# Side-chain swaps in a nanobody designed against an Enterococcus PTS sugar transporter

The starting design was a 122-residue nanobody modelled against a PTS sugar transporter from Enterococcus, possibly a single domain of that protein.

Target sequence: MCSILLVCAGGFSTSMLLQKMQKAADEQGVRVQIEACGTGDVSYFKHYNILLLAPQTAHLEEALKEQYHMPILLIDGLDYGSLAGAAVLKKALEKYSE

Starting nanobody: QVQLQESGGGLVQAGDSLRLSCTTSGSTFSSLSMGWFRQAPGEEREFGASIDSGGGTAYADSVKGRFTISRDNAKNTVYLQMNSLKAEDTAVYYCAALEVRRRGGYRFKTYWGQGTQVTVSS

Predicted starting complex, target first:
């Protein structure tokens, strides 16, 4: 099971993207845990395997890499804007795989 | 809890304009993100437009340039101005409110209205 944390500003786009990612995982039979948080809340999440950054939070990439030492993927602006949940999920799972 | 009531739907001809309204109750309207979604028969409900509490807007590509979302916090109302209507815009239009709570992470709760029918004849 892959645990995914999306760092974002929140809103309809984020809520819809999360739903579409979960739907894609369910359709593929892949077990994932997907949650979202604001930039100041990442430390509340202790057991996540990968961080995804929404485009609006791209400026945080270096600081988060330094602080958390885990895989981080910046979500492509096109994927985010089109709510391409399956594409975002695929890239996240590829980034996480050993 | 948030309650939503849409109005303004109806039958119009292609090229016409129509304005939808959605009034909220039961929560602080000014703190909600508001949106309009639509669902044609046999289709999934699709995103149309949204406006956040700070006035920032987003639109689906299919409606950009033709639809305008706006809000009036004094009246607890969100509007969708629909111009240059096409037959493909025929759908039930749903008002939505997004409540976002922060408890370590985001907790999203979406509230839906009952829907208002918009029919565009050619």
């Amino acid at each position: 099971m892959c645990s995914i944390l999306l760092v974002c500003a929140g809103g309809f786009s984020t809520s819809m993207l999360l739903q579409k990612m979960q739907k894609a995982a369910d359709e593929q039979g892949v077990r994932v845990q997907i949650e979202a948080c604001g930039t100041g809340d990442v430390s509340y999440f202790k057991h996540y395997n990968i961080l995804l950054l929404a485009p609006q939070t791209a400026h945080l990439e270096e600081a988060l890499k330094e602080q958390y030492h885990m895989p981080i993927l910046l979500i492509d602006g096109l994927d985010y804007g089109s709510l391409a949940g399956a594409a975002v999920l695929k890239k996240a799972l590829e980034k996480y795989s050993e | 809890q948030v309650q939503l009531q849409e109005s303004g739907g109806g039958l119009v001809q292609a090229g016409d304009s129509l304005r939808l309204s959605c009034t909220t109750s039961g929560s602080t309207f000014s703190s909600l993100s508001m949106g309009w979604f639509r669902q044609a028969p046999g289709e999934e409900r699709e995103f149309g437009a949204s406006i956040d509490s700070g006035g920032g807007t987003a639109y689906a590509d299919s409606v950009k340039g033709r639809f305008t979302i706006s809000r009036d916090n004094a009246k607890n109302t969100v509007y969708l101005q629909m111009n240059s209507l096409k037959a493909e815009d025929t759908a039930v239009y749903y008002c939505a409110a997004l409540e976002v709570r922060r408890r370590g992470g985001y907790r999203f709760k979406t509230y839906w209205g009952q829907g208002t029918q918009v029919t565009v004849s050619s």

All structures and changes in binding came from computation, not experiment. Numbering is sequential along each chain rather than by an antibody scheme, and residues belong to the nanobody unless marked as the target's.

Ser33 (CDR1), Phe37 (framework), Ser50 (CDR2), Ala96 and Leu98 (both CDR3) gathered around target Phe12, a helix residue. Phe37 also met target Met16, and Leu98 met target Gly11. Further along CDR3, Arg102 formed a salt bridge with target Asp41, and Phe108 rested on target Thr14, Ser15 and Leu18. Tyr106 lay against two target segments, Cys8–Gly10 and Ala36–Gly38.

1. The Gly35Glu/Gly104Ile variant was predicted to diminish binding sharply. In the parent, the best design so far, Gly35 of CDR1 grazed target Phe12, while Gly104 of CDR3 lightly touched target Cys37, Asp41, Tyr44 and Phe45. The variant could not be placed reliably on the target. A charge beside the phenyl ring may have been costly, but the two swaps could not be judged separately.

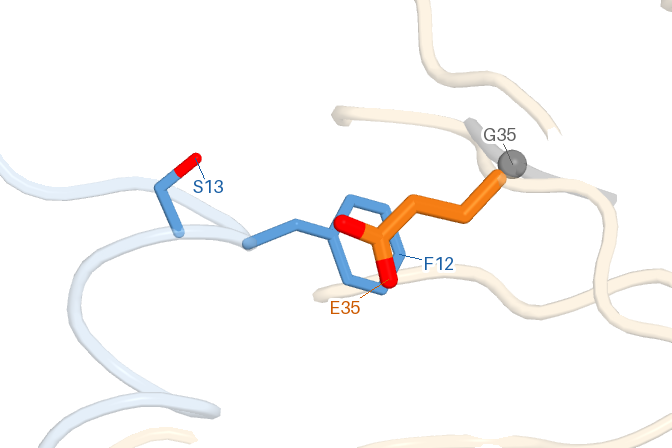
Gly35Glu overlaid on the parent's pose, with the old residue in gray, the new side chain in orange and target Phe12 and Ser13 in blue. These views use one predicted model apiece and draw its polar contacts as dashes; the discussion ignores those that don't recur across predictions.

2. Tyr106Leu/Thr110Ile, both in CDR3, diminished predicted binding. Besides its packing, Tyr106 had made side-chain hydrogen bonds to the backbone of target Cys8 and Ala9, whereas Thr110 only brushed target Phe12. No dependable pose emerged. Loss of the ring was a plausible cause, although the second swap may have contributed.

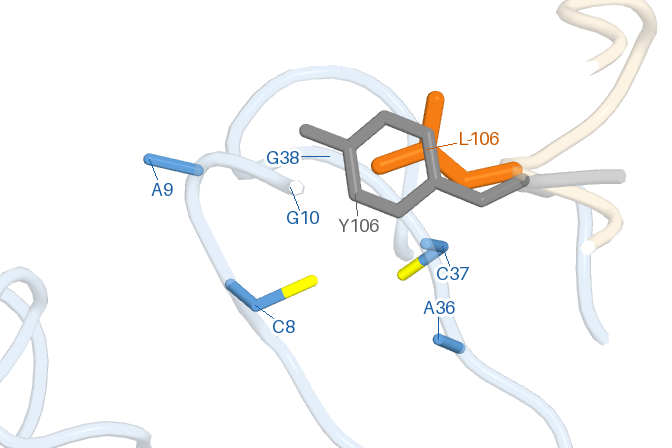
Tyr106Leu with target Cys8–Gly10 and Ala36–Gly38.

3. Ser50Ile was predicted to diminish binding greatly. The small serine had sat against target Phe12, and with isoleucine the binding arrangement became uncertain. A hydrophobic side chain often suits an aromatic neighbour, but this branched one probably took up space that the ring needed.

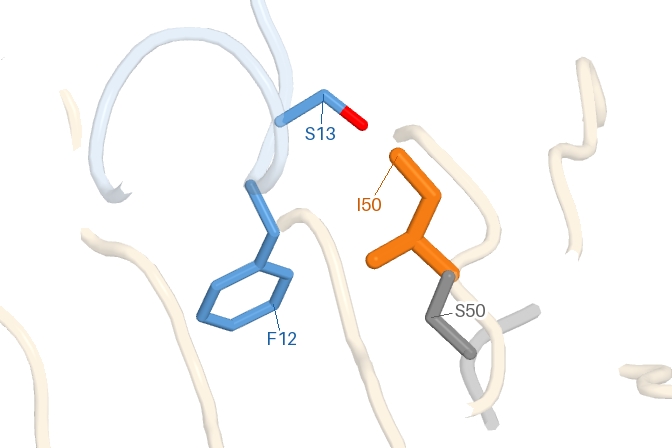
Ser50Ile beside target Phe12 and Ser13.

4. With Phe108His, modelled binding diminished steeply. Phenylalanine had covered Thr14, Ser15 and Leu18 on the target helix, and the variant gave no trustworthy pose. Histidine is also aromatic, but its smaller, more polar ring was presumably a poor partner for the leucine and the threonine methyl group.

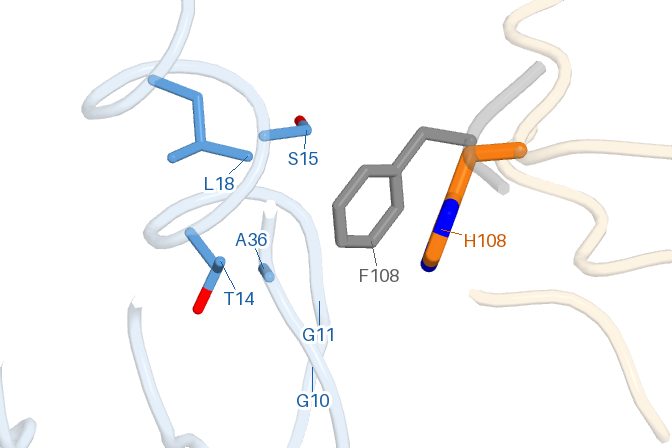
Phe108His overlaid on the parent's pose, near target Thr14, Ser15 and Leu18.

5. Tyr106Phe was predicted to leave binding essentially unchanged, and the parent was retained. Removing the hydroxyl cost the hydrogen bonds to target Cys8 and Ala9. The ring still lay against both target segments, and the main-chain hydrogen bond with target Ala36 survived. This suggested that the ring mattered more than its hydroxyl.

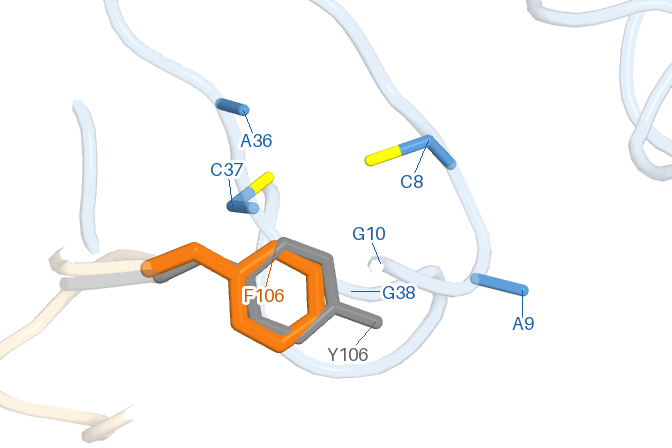
Tyr106Phe with target Cys8–Gly10 and Ala36–Gly38.

6. Ser33Glu was predicted to boost binding, and this variant became the parent. Serine had simply rested against target Phe12. Glutamate kept that contact, reached target Gly11 and added a hydrogen bond to the backbone of target Phe12. Its greater length probably let the carboxylate accept a bond from a backbone amide, a polar partner within an otherwise hydrophobic site.

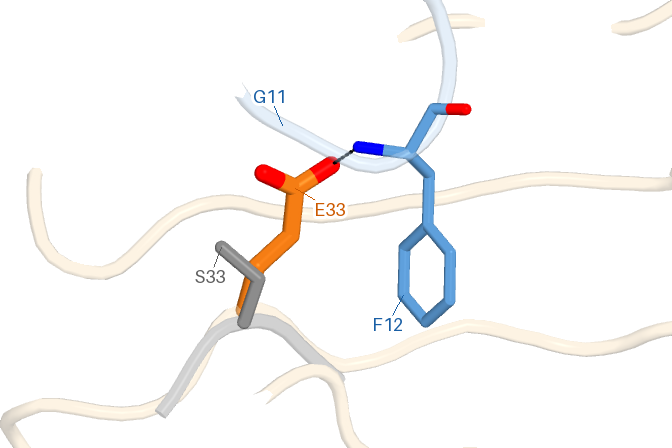
Ser33Glu beside target Gly11 and Phe12.

7. Gly105Ala, in CDR3, boosted predicted binding and was carried forward with Glu33. Glycine had only skimmed target Ala36, Cys37 and Phe45, whereas alanine settled against target Glu35 and Phe45. Tyr106 also gained a hydrogen bond to the backbone of target Gly38, while Arg102 lost its salt bridge with target Asp41. The added methyl group may have filled a small gap and stiffened the loop enough to outweigh that loss.

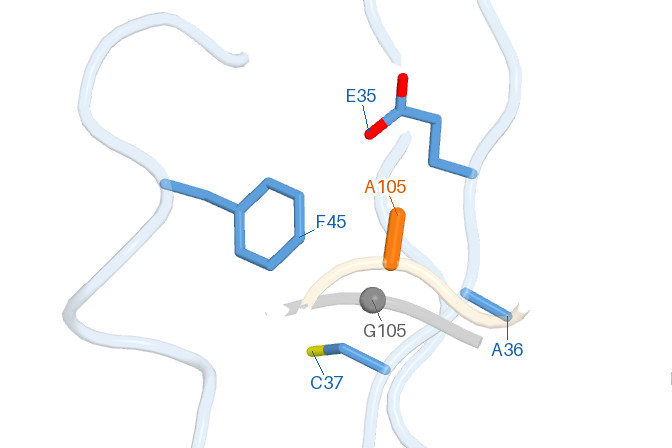
Gly105Ala with target Glu35, Ala36, Cys37 and Phe45.

8. Arg102His was predicted to diminish binding. In this parent, Arg102 hydrogen-bonded to the backbone of target Ala9, whereas histidine made only marginal contact with target Asp41. The shorter side chain probably could not reach the backbone carbonyl available to arginine.

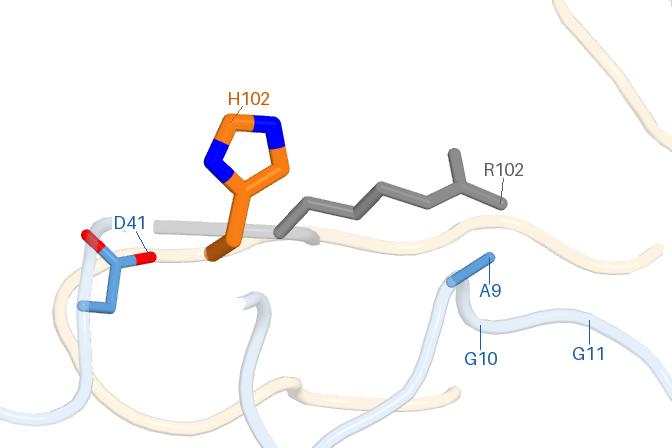
Arg102His with target Ala9, Gly10, Gly11 and Asp41.

9. Ser50Tyr strongly diminished computed binding. Ser50 now touched target Phe12 only lightly, yet the tyrosine variant had no reliable pose. Both an aliphatic and an aromatic replacement had fared badly here, suggesting that serine was useful mainly for its small size.

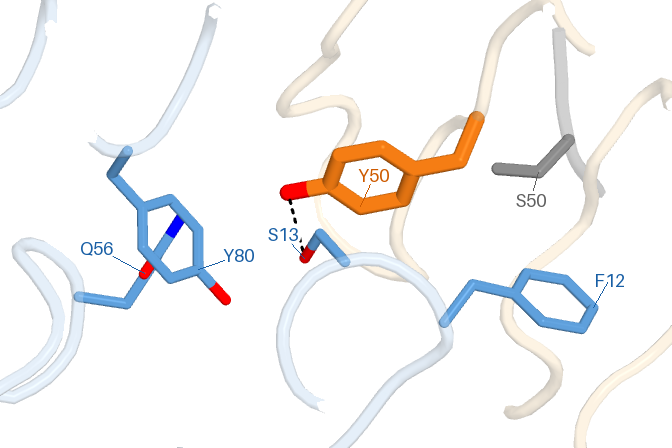
Ser50Tyr with target Phe12, Ser13, Gln56 and Tyr80.

10. Gly35Asp was predicted to diminish binding severely. Glycine had lain at the edge of contact with target Phe12, and the variant could not be positioned with confidence. Aspartate probably brought bulk and a poorly solvated charge into the space around the ring. The same explanation would fit the glutamate in variant 1, although size and charge were not separated.

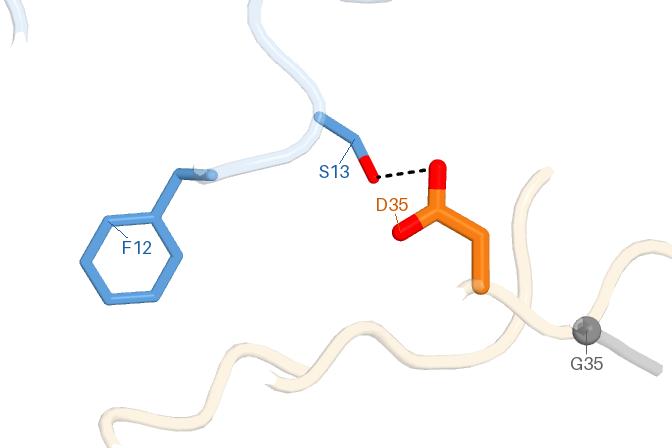
Gly35Asp beside target Phe12 and Ser13.

11. For Arg103Asn/Tyr106Ile, predicted binding was greatly diminished. In CDR3, Arg103 had grazed target Asp41, and asparagine found no lasting contact. Ile106 kept the main-chain bond with target Ala36 and still touched target Ala36 and Cys37, but the packing and hydrogen bonds with target Cys8, Ala9 and Gly38 disappeared. That broader loss made Tyr106Ile the likelier cause, though this pair alone could not establish it.

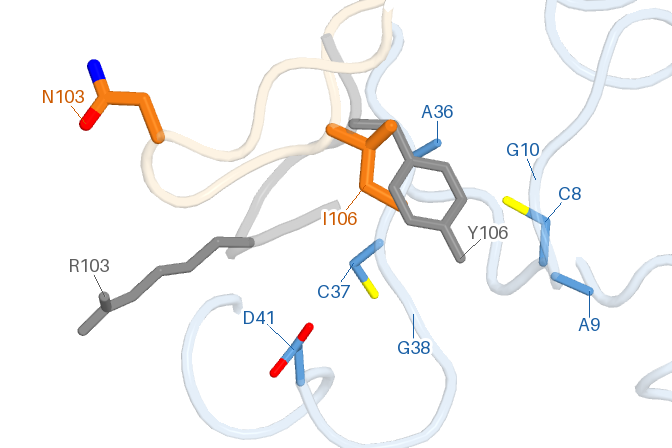
Arg103Asn/Tyr106Ile with target Cys8–Gly10, Ala36–Gly38 and Asp41.

12. Phe108His, now made in the parent carrying Glu33 and Ala105, was again predicted to diminish binding sharply. Phe108 had been lying on target Thr14 and Ser15, and histidine once more left the pose uncertain. The gains elsewhere apparently had not removed the need for a nonpolar ring on this helix.

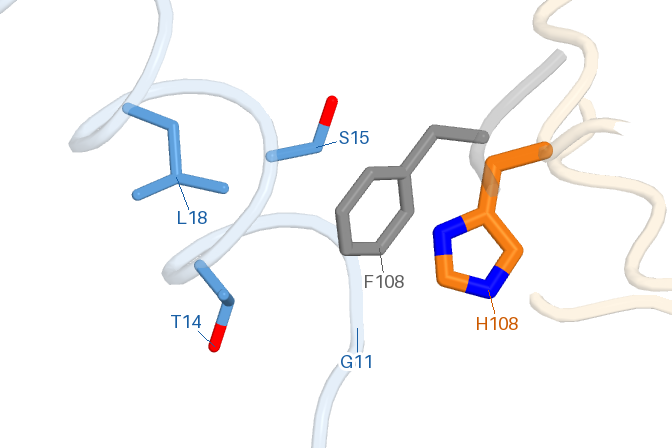
Phe108His overlaid on the parent's pose, with target Gly11, Thr14, Ser15 and Leu18.

13. Gly104Arg/Arg107Lys was predicted to boost binding, and both CDR3 swaps entered the parent. The backbone of Gly104 had hydrogen-bonded to target Asp41, whereas Arg104 leaned on target Tyr44. Arg107 had lacked a stable target contact, and Lys107 just reached target Glu35. Arginine's long chain and flat, charged tip suit an aromatic partner, which may explain the gain, but neither swap was tested alone.

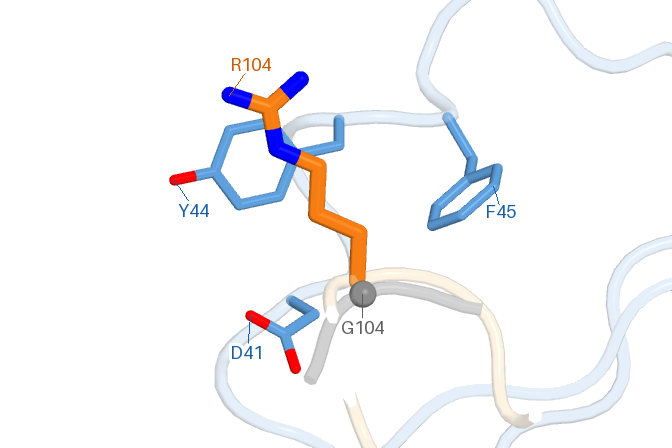
Gly104Arg with target Asp41, Tyr44 and Phe45.

14. Ser31Thr/Tyr106Ile diminished modelled binding by a wide margin. Position 31, in CDR1, had no persistent target contact before or after. Isoleucine held only target Ala36 and Cys37, giving up tyrosine's hydrogen bonds to target Cys8 and Gly38. Phe108 gained contact with target Gly10, but framework Phe47 lost its contact with target Met16, and Ala105 parted from target Glu35. The missing ring again seemed the likelier cause.

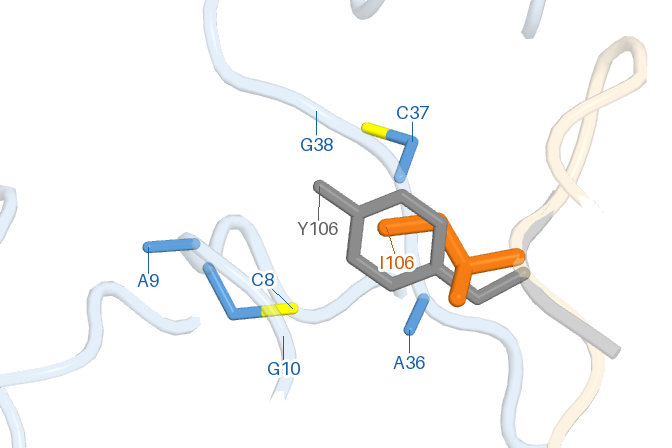
Tyr106Ile in variant 14, with target Cys8–Gly10 and Ala36–Gly38.

15. Gly54Phe/Tyr106Ile was predicted to diminish binding greatly. Neither residue at position 54, in CDR2, engaged the target steadily, and Ile106 showed the same reduced footprint. Ser50 gained packing with target Phe12, Phe108 reached target Gly10, and Lys107 formed a salt bridge with target Glu35. These gains apparently could not offset the losses, which also included the hold of Glu33 on target Gly11 and the target Phe12 backbone, and that of Phe47 on target Met16.

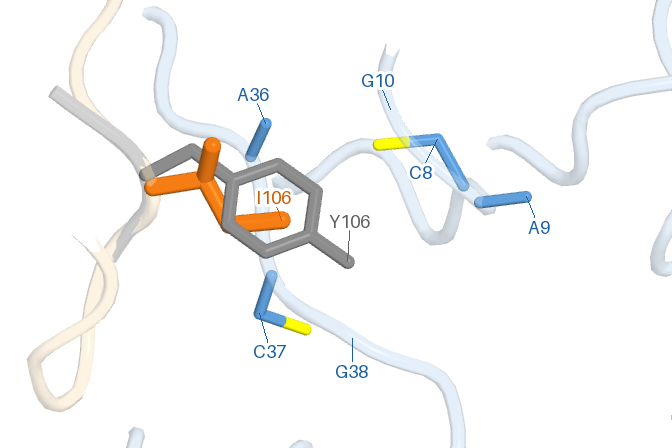
Tyr106Ile in variant 15, with target Cys8–Gly10 and Ala36–Gly38.

16. Tyr106Ile alone sharply diminished predicted binding. The contacts changed as in variant 14: the main-chain bond with target Ala36 remained, but the side chain no longer reached target Cys8–Gly10 or Gly38. This swap was therefore sufficient for a large predicted loss and probably dominated variants 11, 14 and 15. A short, branched side chain seemed unable to span both target segments as a flat ring did.

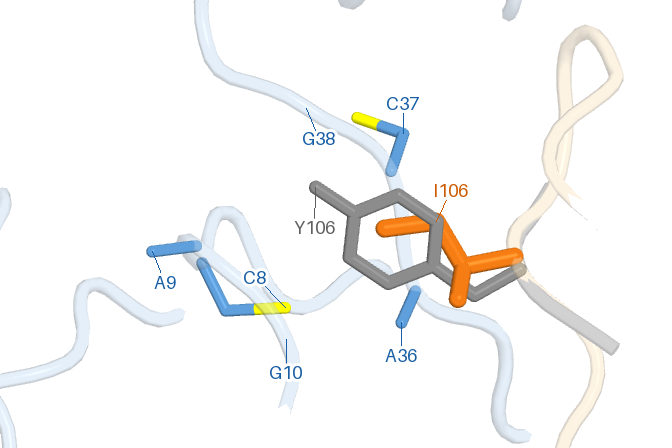
Tyr106Ile as a single swap, with target Cys8–Gly10 and Ala36–Gly38.

The best design overall was variant 13, carrying Ser33Glu/Gly104Arg/Gly105Ala/Arg107Lys. Together these swaps were predicted to boost binding greatly over the start, although confidence in the modelled interface was only moderate.

Final nanobody: QVQLQESGGGLVQAGDSLRLSCTTSGSTFSSLEMGWFRQAPGEEREFGASIDSGGGTAYADSVKGRFTISRDNAKNTVYLQMNSLKAEDTAVYYCAALEVRRRRAYKFKTYWGQGTQVTVSS

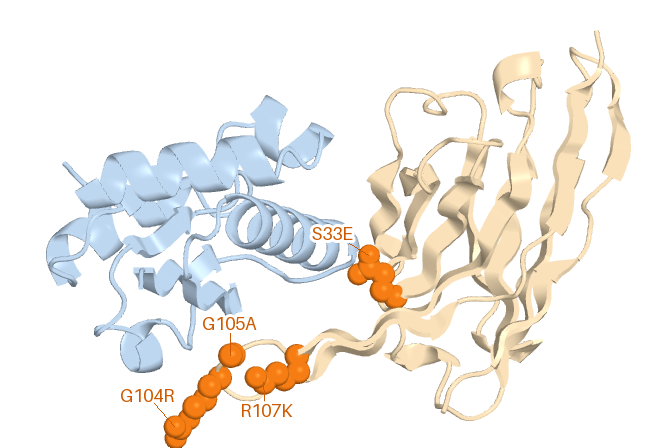
The final complex, with the target in pale blue, the nanobody in pale orange and side chains that differ from the start as orange spheres.

Against this target, the predictions favored a binder that surrounded target Phe12 without crowding it. Phe37, Ala96 and Leu98 supplied nonpolar contacts, Glu33 reached the target backbone, and Phe37 and Phe47 covered target Met16. Positions 35 and 50 did best as glycine and serine, which argued against acids at the first and bulky side chains at the second.

In CDR3, the predictions favored an aromatic ring, tyrosine or phenylalanine, at position 106 to bridge target Cys8–Gly10 and Ala36–Gly38, and phenylalanine at 108 to cover the target helix. They also favored alanine at 105 against target Glu35 and Phe45, arginine at 102, and Arg104 beside target Tyr44 when paired with Lys107. The swaps to avoid were histidine at 102 or 108 and isoleucine, and probably leucine, at 106.